User: The target is a bacterial DUF1579 domain-containing protein: MATTDIQQTPTMLAEPQKEHRWLHKLIGEWTFEVEAIMGPDQPLEKSSGTESVKSLGGLWVVAEGQGDMCGGHGTATTLMTLGYDPQKQRYVGTWIGSMMTYLWVYDGELDAAERVLTLHSKGPSMSSEGKLAQYKDVIEFKSDDHRVLTSYGLGDDGQWQLFMTAHYRRR

The starting minibinder is: SKRPKLPKVEARFRVWMVRIYSYYRIRKLREYARKTGDRELAERAMRQARRIEREMERRIEAILARL

Computed backbone of the complex, before any changes:
Amino acid sequence: MATTDIQQTPTMLAEPQKEHRWLHKLIGEWTFEVEAIMGPDQPLEKSSGTESVKSLGGLWVVAEGQGDMCGGHGTATTLMTLGYDPQKQRYVGTWIGSMMTYLWVYDGELDAAERVLTLHSKGPSMSSEGKLAQYKDVIEFKSDDHRVLTSYGLGDDGQWQLFMTAHYRRR
Amino acid sequence: SKRPKLPKVEARFRVWMVRIYSYYRIRKLREYARKTGDRELAERAMRQARRIEREMERRIEAILARL
């Protein structure tokens, strides 16, 4: 016989605010189709996969992806984390993938219409080995069941250069 | 090679980024050549686009030599 029926489980969670709740739109099971620019006079590369997005305690979402994300050279797996830092008033997160050893770190903002999340990062330069360049991933909700990811690198001329578009659809 | 080796997957990513960079530079020049009314400027732009293609190939070769 036990007397353990009276217990208090302390809440170790900070209260989510609206920016954390906005990220919950990503939660669920998704399929995606990718179109990537492969270079001059090359056809677009098409590939597909799946992504499972779950909440971590209400403040974070964690997205696990898999599919052909290496230009047709096998299956890749990815992990993305996204949250919101109230002190910075910025969306924050990380991205890692089985196809590279670089840790991508996100810093981003949501537009006024609360439909487009822009995630900035720095990574290996397109033009100069050993230097970092600016990149952004833009997530736009077309509907609750359809979002579009576009990925850009900042060119030497100061213009954002789209290199990948992915359509995510809720399963 | 005396240079540090690169993992194959990282080399593939770097090659891809070099190709993206070249793609947009070449596209900008080809568009300029199509839109200008000056035949000499159009020919100069197209020559520059071909030079960028050769530069791209040299950069890719250098990356692949580190495998």
């Amino acid at each position: 016989m036990a007397t353990t029926d009276i217990q208090q489980t302390p809440t170790m969670l900070a209260e989510p605010q609206k920016e954390h709740r906005w990220l919950h739109k990503l939660i669920g099971e998704w399929t995606f189709e990718v179109e990537a620019i492969m270079g001059p006079d090359q056809p677009l590369e098409k590939s597909s996969g799946t992504e499972s997005v779950k909440s971590l305690g209400g403040l974070w979402v964690v997205a696990e992806g898999q599919g052909d994300m290496c230009g047709g050279h096998g299956t890749a797996t990815t992990l993305m984390t996204l949250g919101y830092d109230p002190q910075k008033q910025r969306y924050v997160g990380t991205w890692i993938g089985s196809m590279m050893t670089y840790l991508w770190v996100y810093d981003g903002e949501l537009d006024a219409a609360e439909r487009v999340l822009t995630l900035h990062s720095k990574g290996p330069s397109m033009s100069s080995e050993g230097k970092l360049a600016q990149y952004k991933d833009v997530i736009e909700f077309k509907s609750d069941d359809h979002r579009v990811l576009t990925s850009y690198g900042l060119g030497d001329d100061g213009q954002w250069q789209l290199f990948m578009t992915a359509h995510y659809r809720r399963r | 090679s005396k240079r540090p080796k690169l993992p194959k997957v990282e080399a593939r990513f770097r090659v891809w980024m070099v190709r993206i960079y070249s793609y947009y530079r070449i596209r900008k020049l080809r568009e300029y050549a199509r839109k200008t009314g000056d035949r000499e400027l159009a020919e100069r732009a197209m020559r520059q686009a071909r030079r960028i293609e050769r530069e791209m190939e040299r950069r890719i070769e250098a990356i692949l030599a580190r495998l």

Expert: Every structure and binding verdict here is a prediction from a modeled interface, not a measurement.

User: Does the E10M variant bind the target less well than the starting design?

Expert: Yes, far less well, by prediction. The binder's Glu10, in helix 1, only grazes target Met99 and Thr101, yet methionine leaves no reliable pose. Those light contacts don't explain so large a loss.

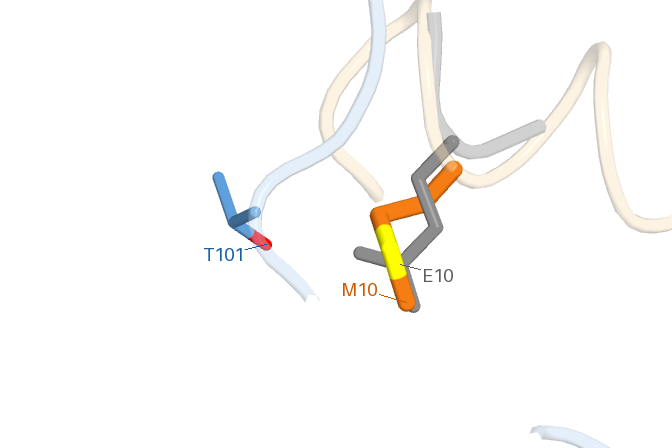
E10M overlaid on the earlier pose near Thr101, with the old side chain gray, the new one orange and target residues blue. In every panel, a dashed line is a polar contact in that particular model; the discussion ignores those that don't recur across predictions.

User: Quick sanity check on R12V: gain, loss, or wash?

Expert: A large predicted loss. Binder Arg12 rests against target His73, and with valine the binder cannot be placed confidently. Beta-branched valine may destabilize helix 1.

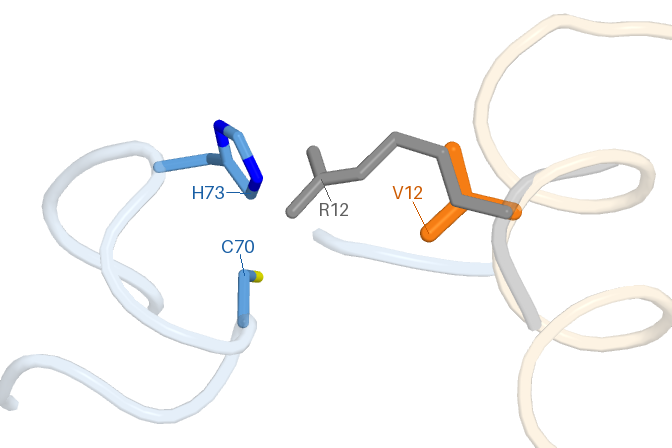
R12V overlaid on the earlier pose, with target Cys70 and His73.

User: So if I introduce R3L, does binding go down?

Expert: No, predicted binding goes up. In a binder loop, Arg3 has no steady partner, whereas Leu3 lies against target Glu129 and Gly130, perhaps anchoring that loop. The pose shifts: binder Glu10 now meets target Met100 and hydrogen-bonds to Thr101. Binder Phe13 trades target Trp104 for Cys70, and binder Trp16 loses target Ile37 and Phe163. This variant becomes the incumbent, the best design so far.

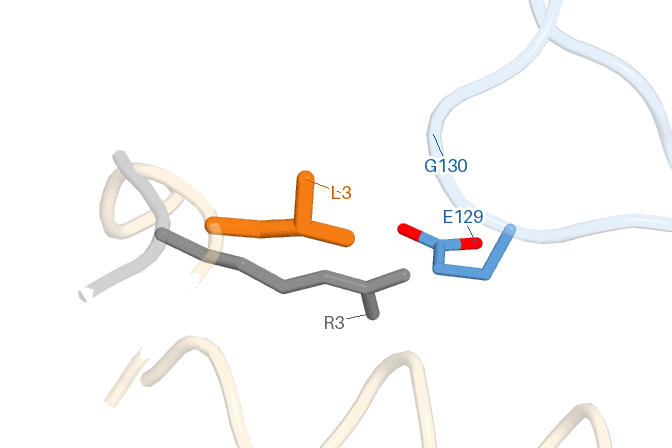
R3L with target Glu129 and Gly130, the old binder overlaid on the new pose.

User: Tell me whether the E10Y variant gains or loses affinity for the target.

Expert: It loses a great deal of predicted affinity. The incumbent's Glu10 hydrogen-bonds to both the backbone and side chain of target Thr101. Tyrosine yields no dependable pose, probably because its bulky ring cannot reproduce that arrangement.

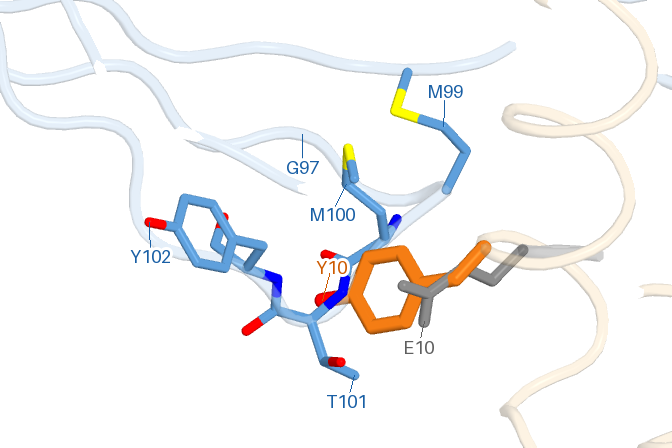
E10Y overlaid on the earlier pose, with target Gly97 and Met99 through Tyr102.

User: Weaker or stronger: the binder with E10Q?

Expert: Weaker, as modeled. Glutamine touches target Met99 but lacks the Thr101 bonds, and the pose shifts, pulling binder Leu3 off the target. Since the two side chains are similar in size, the carboxylate itself seems to matter.

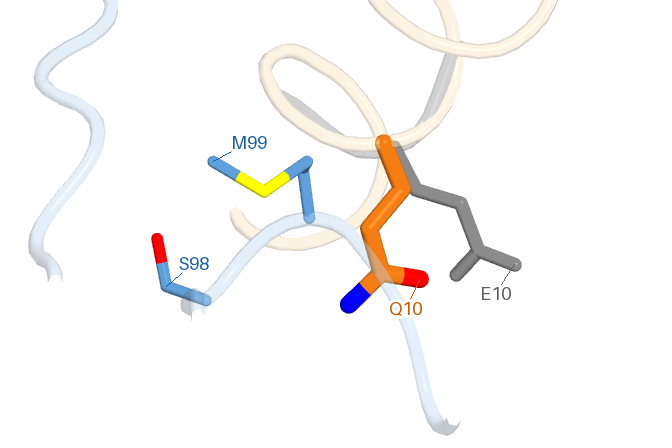
E10Q with target Ser98 and Met99, the old binder overlaid on the new pose.

User: Tighter or looser binding after A62G?

Expert: Much looser, by prediction. Binder Ala62, in helix 2, sits against target Glu129, and glycine leaves the pose uncertain. Removing the methyl group may cost both that contact and helix stability.

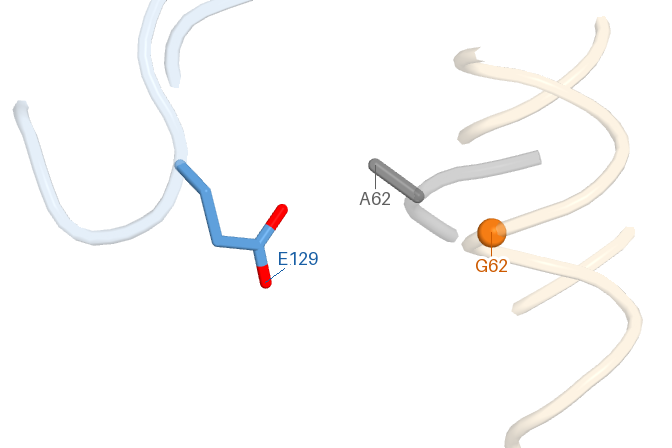
A62G with target Glu129.

User: Does the Y23I variant bind less well than the incumbent?

Expert: No, it is predicted to bind about as well. Binder Tyr23 lies along the target loop from Ile37 to Pro40, and isoleucine keeps all but Ile37. A smaller hydrophobic side chain apparently suffices, but the incumbent keeps tyrosine.

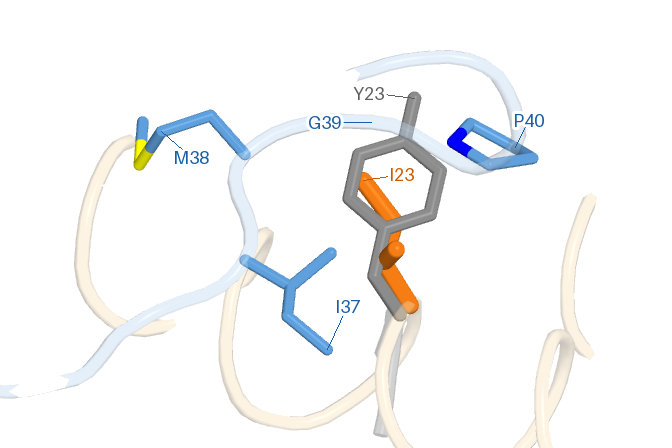
Y23I with target Ile37, Met38, Gly39 and Pro40.

User: Quick check on L6G: gain, loss, or wash?

Expert: A large computed loss, with no trustworthy pose. Binder Leu6 has no steady target contact, so the interface doesn't explain it. Glycine might make its loop too flexible.

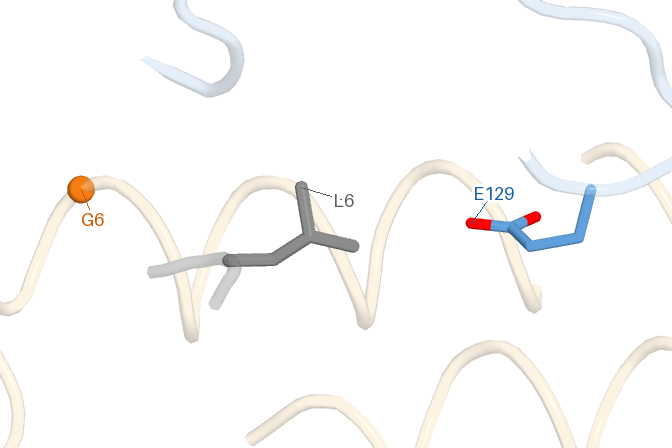
L6G overlaid on the earlier pose, with target Glu129.

User: If I introduce R34N, does binding go down?

Expert: Yes, it is expected to drop. Neither residue at binder position 34 steadily touches the target, so contacts offer no explanation. Asparagine's poorer fit in a helix is one possibility.

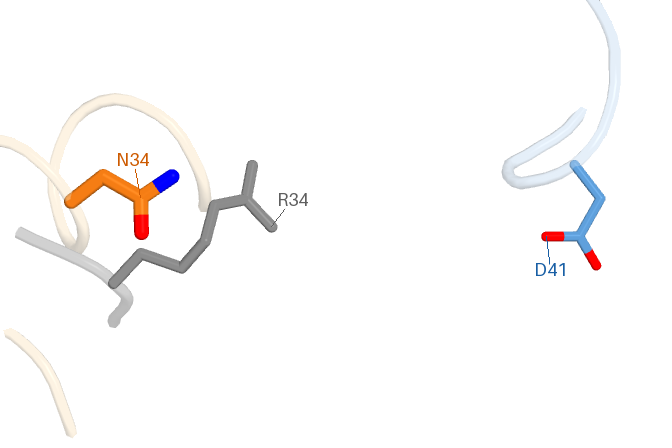
R34N with target Asp41.

User: Tell me whether F13N gains or loses affinity.

Expert: It loses predicted affinity. Binder Phe13 nestles among target Cys70, Met99 and Met100, while asparagine reaches only Met99. A small polar group probably covers this greasy, sulfur-rich patch poorly.

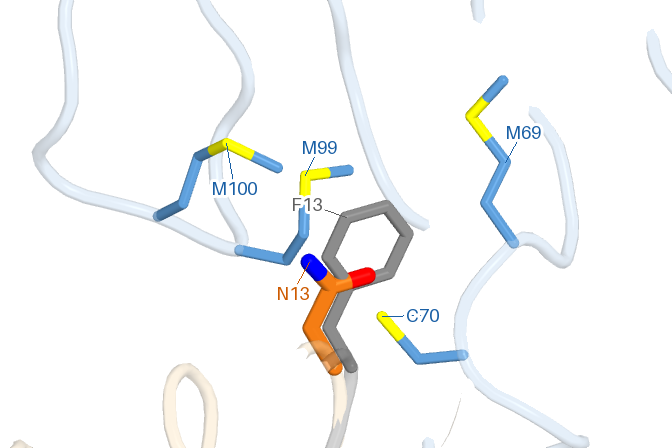
F13N with target Met69, Cys70, Met99 and Met100.

User: Weaker or stronger: the binder with V9Y?

Expert: Weaker, by prediction. Binder Val9 fits against target Met99, which tyrosine only brushes despite its size. The spot seems better suited to a compact side chain.

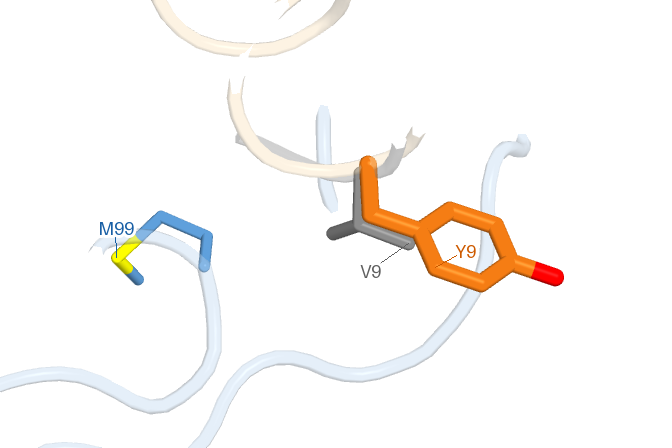
V9Y with target Met99.

User: Tighter or looser after F13L?

Expert: Far looser in the model, with no convincing pose. Leucine is still hydrophobic, so the target's Cys70, Met99 and Met100 patch may need the reach and flat shape of binder Phe13.

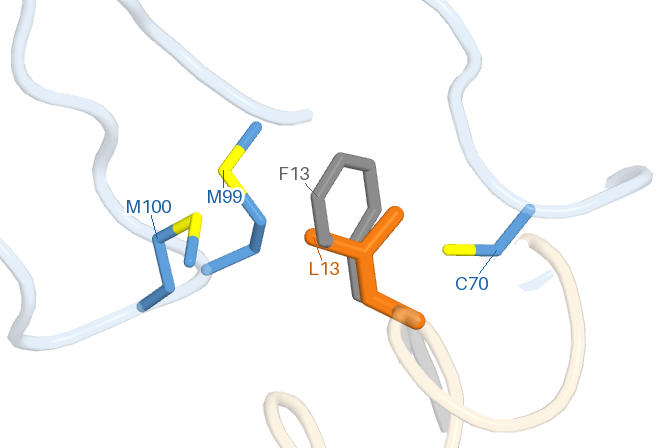
F13L with target Cys70, Met99 and Met100.

User: Does the R12E variant bind less well than the incumbent?

Expert: No, it is predicted to bind better. In this pose, both arginine and glutamate merely skim target His73. Elsewhere, binder Arg27 gains a hydrogen bond to the backbone of target Gln42, and binder Arg14 loses target Pro124. The local contacts don't explain the gain, though glutamate, unlike valine, suits a helix. R12E joins R3L in the incumbent.

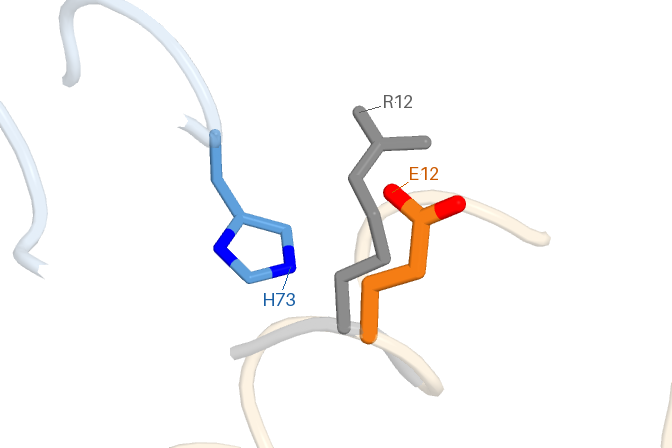
R12E with target His73.

User: Sanity check on R59K: gain, loss, or wash?

Expert: A predicted wash. Binder Arg59 touches target Ser127 and hydrogen-bonds to its backbone. Lysine drops the bond but contacts both Met126 and Ser127 on the target, possibly an even trade. Arginine stays.

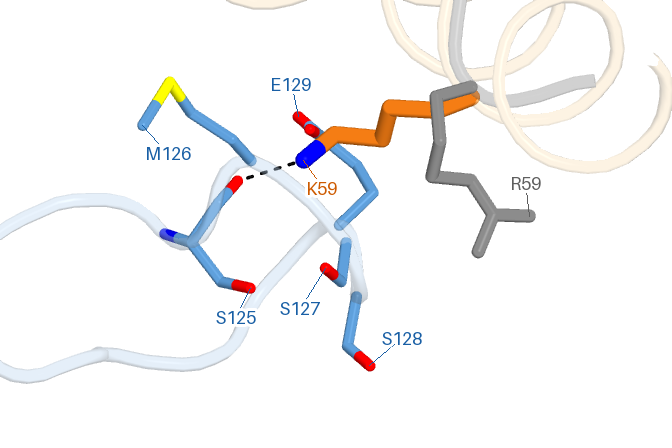
R59K with target Ser125 through Glu129.

User: So if I introduce I20Q, does binding go down?

Expert: No, computed binding goes up. Binder Gln20 keeps isoleucine's contacts with target Ala36 and Phe163 and adds a hydrogen bond to the backbone of target Ile37. Gaining that bond without giving up the packing plausibly accounts for the improvement. Meanwhile, binder Ile26 picks up target Pro40, and binder Trp16 loses target Met38. This mutation enters the incumbent.

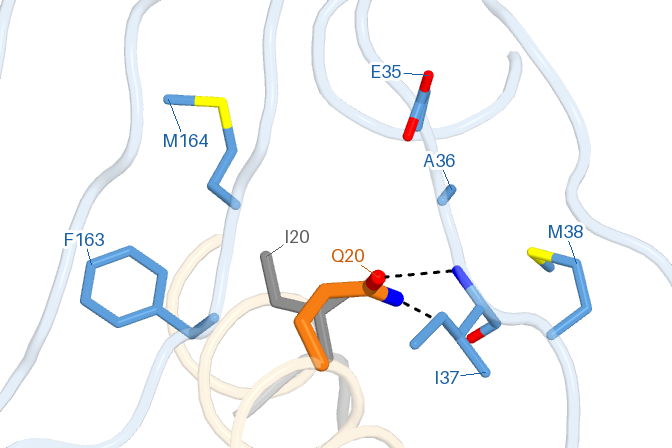
I20Q with target Glu35 through Met38, Phe163 and Met164.

User: Tell me whether the E10G variant gains or loses affinity.

Expert: Its predicted affinity falls sharply. Glycine gives up the bonds to target Thr101 and the contact with Met100, and hardly reaches Met99. Binder Leu3 and Ala62 also come away from target Glu129, suggesting that the binder's Glu10 helps seat other parts of the interface.

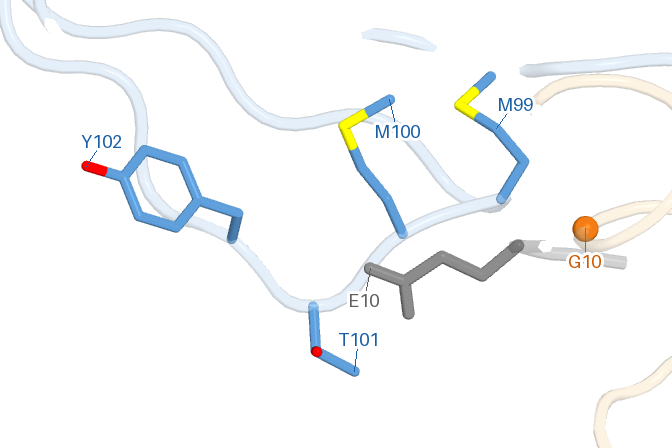
E10G with target Met99 through Tyr102.

User: Weaker or stronger: the binder with R14N?

Expert: Weaker, as predicted. Binder Arg14 leans on target Met100 and forms a salt bridge with target Glu129. Asparagine holds neither, presumably because it is short and uncharged.

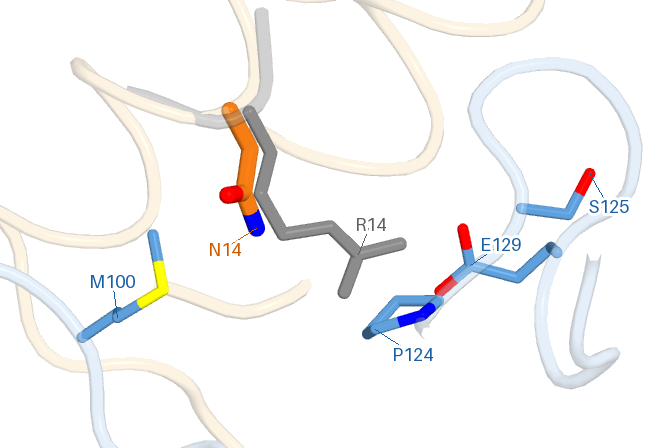
R14N with target Met100, Pro124, Ser125 and Glu129.

User: Which design ranks highest, and what does this target want from a binder?

Expert: The design carrying R3L, R12E and I20Q, predicted to bind far better than the start: SKLPKLPKVEAEFRVWMVRQYSYYRIRKLREYARKTGDRELAERAMRQARRIEREMERRIEAILARL

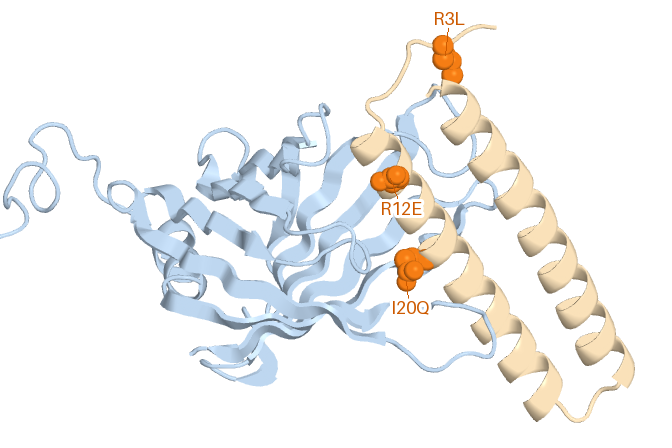
The final complex, with the target pale blue, the binder pale orange and side chains that differ from the start as orange spheres.

The predictions favor an interface carried mainly by binder helix 1. It needs glutamate at position 10 to bond with target Thr101, phenylalanine at 13 against target Cys70, Met99 and Met100, and a compact valine at 9. A long positive side chain at 14 pairs with target Glu129, and glutamine at 20 combines packing with a bond to the backbone of target Ile37.

Binder Leu3 and Ala62 add contacts around target Glu129, and glutamate is favored at binder position 12 for less clear reasons. Position 23 tolerates isoleucine, and 59 tolerates lysine.

The predictions argue against replacing binder Glu10, even with glutamine, shrinking Phe13 or Arg14, or putting a bulky ring at 9. They also disfavor glycine at 6 or 62, valine at 12 and asparagine at 34, which suggests that preserving the binder's own shape matters even where it has little contact with the target.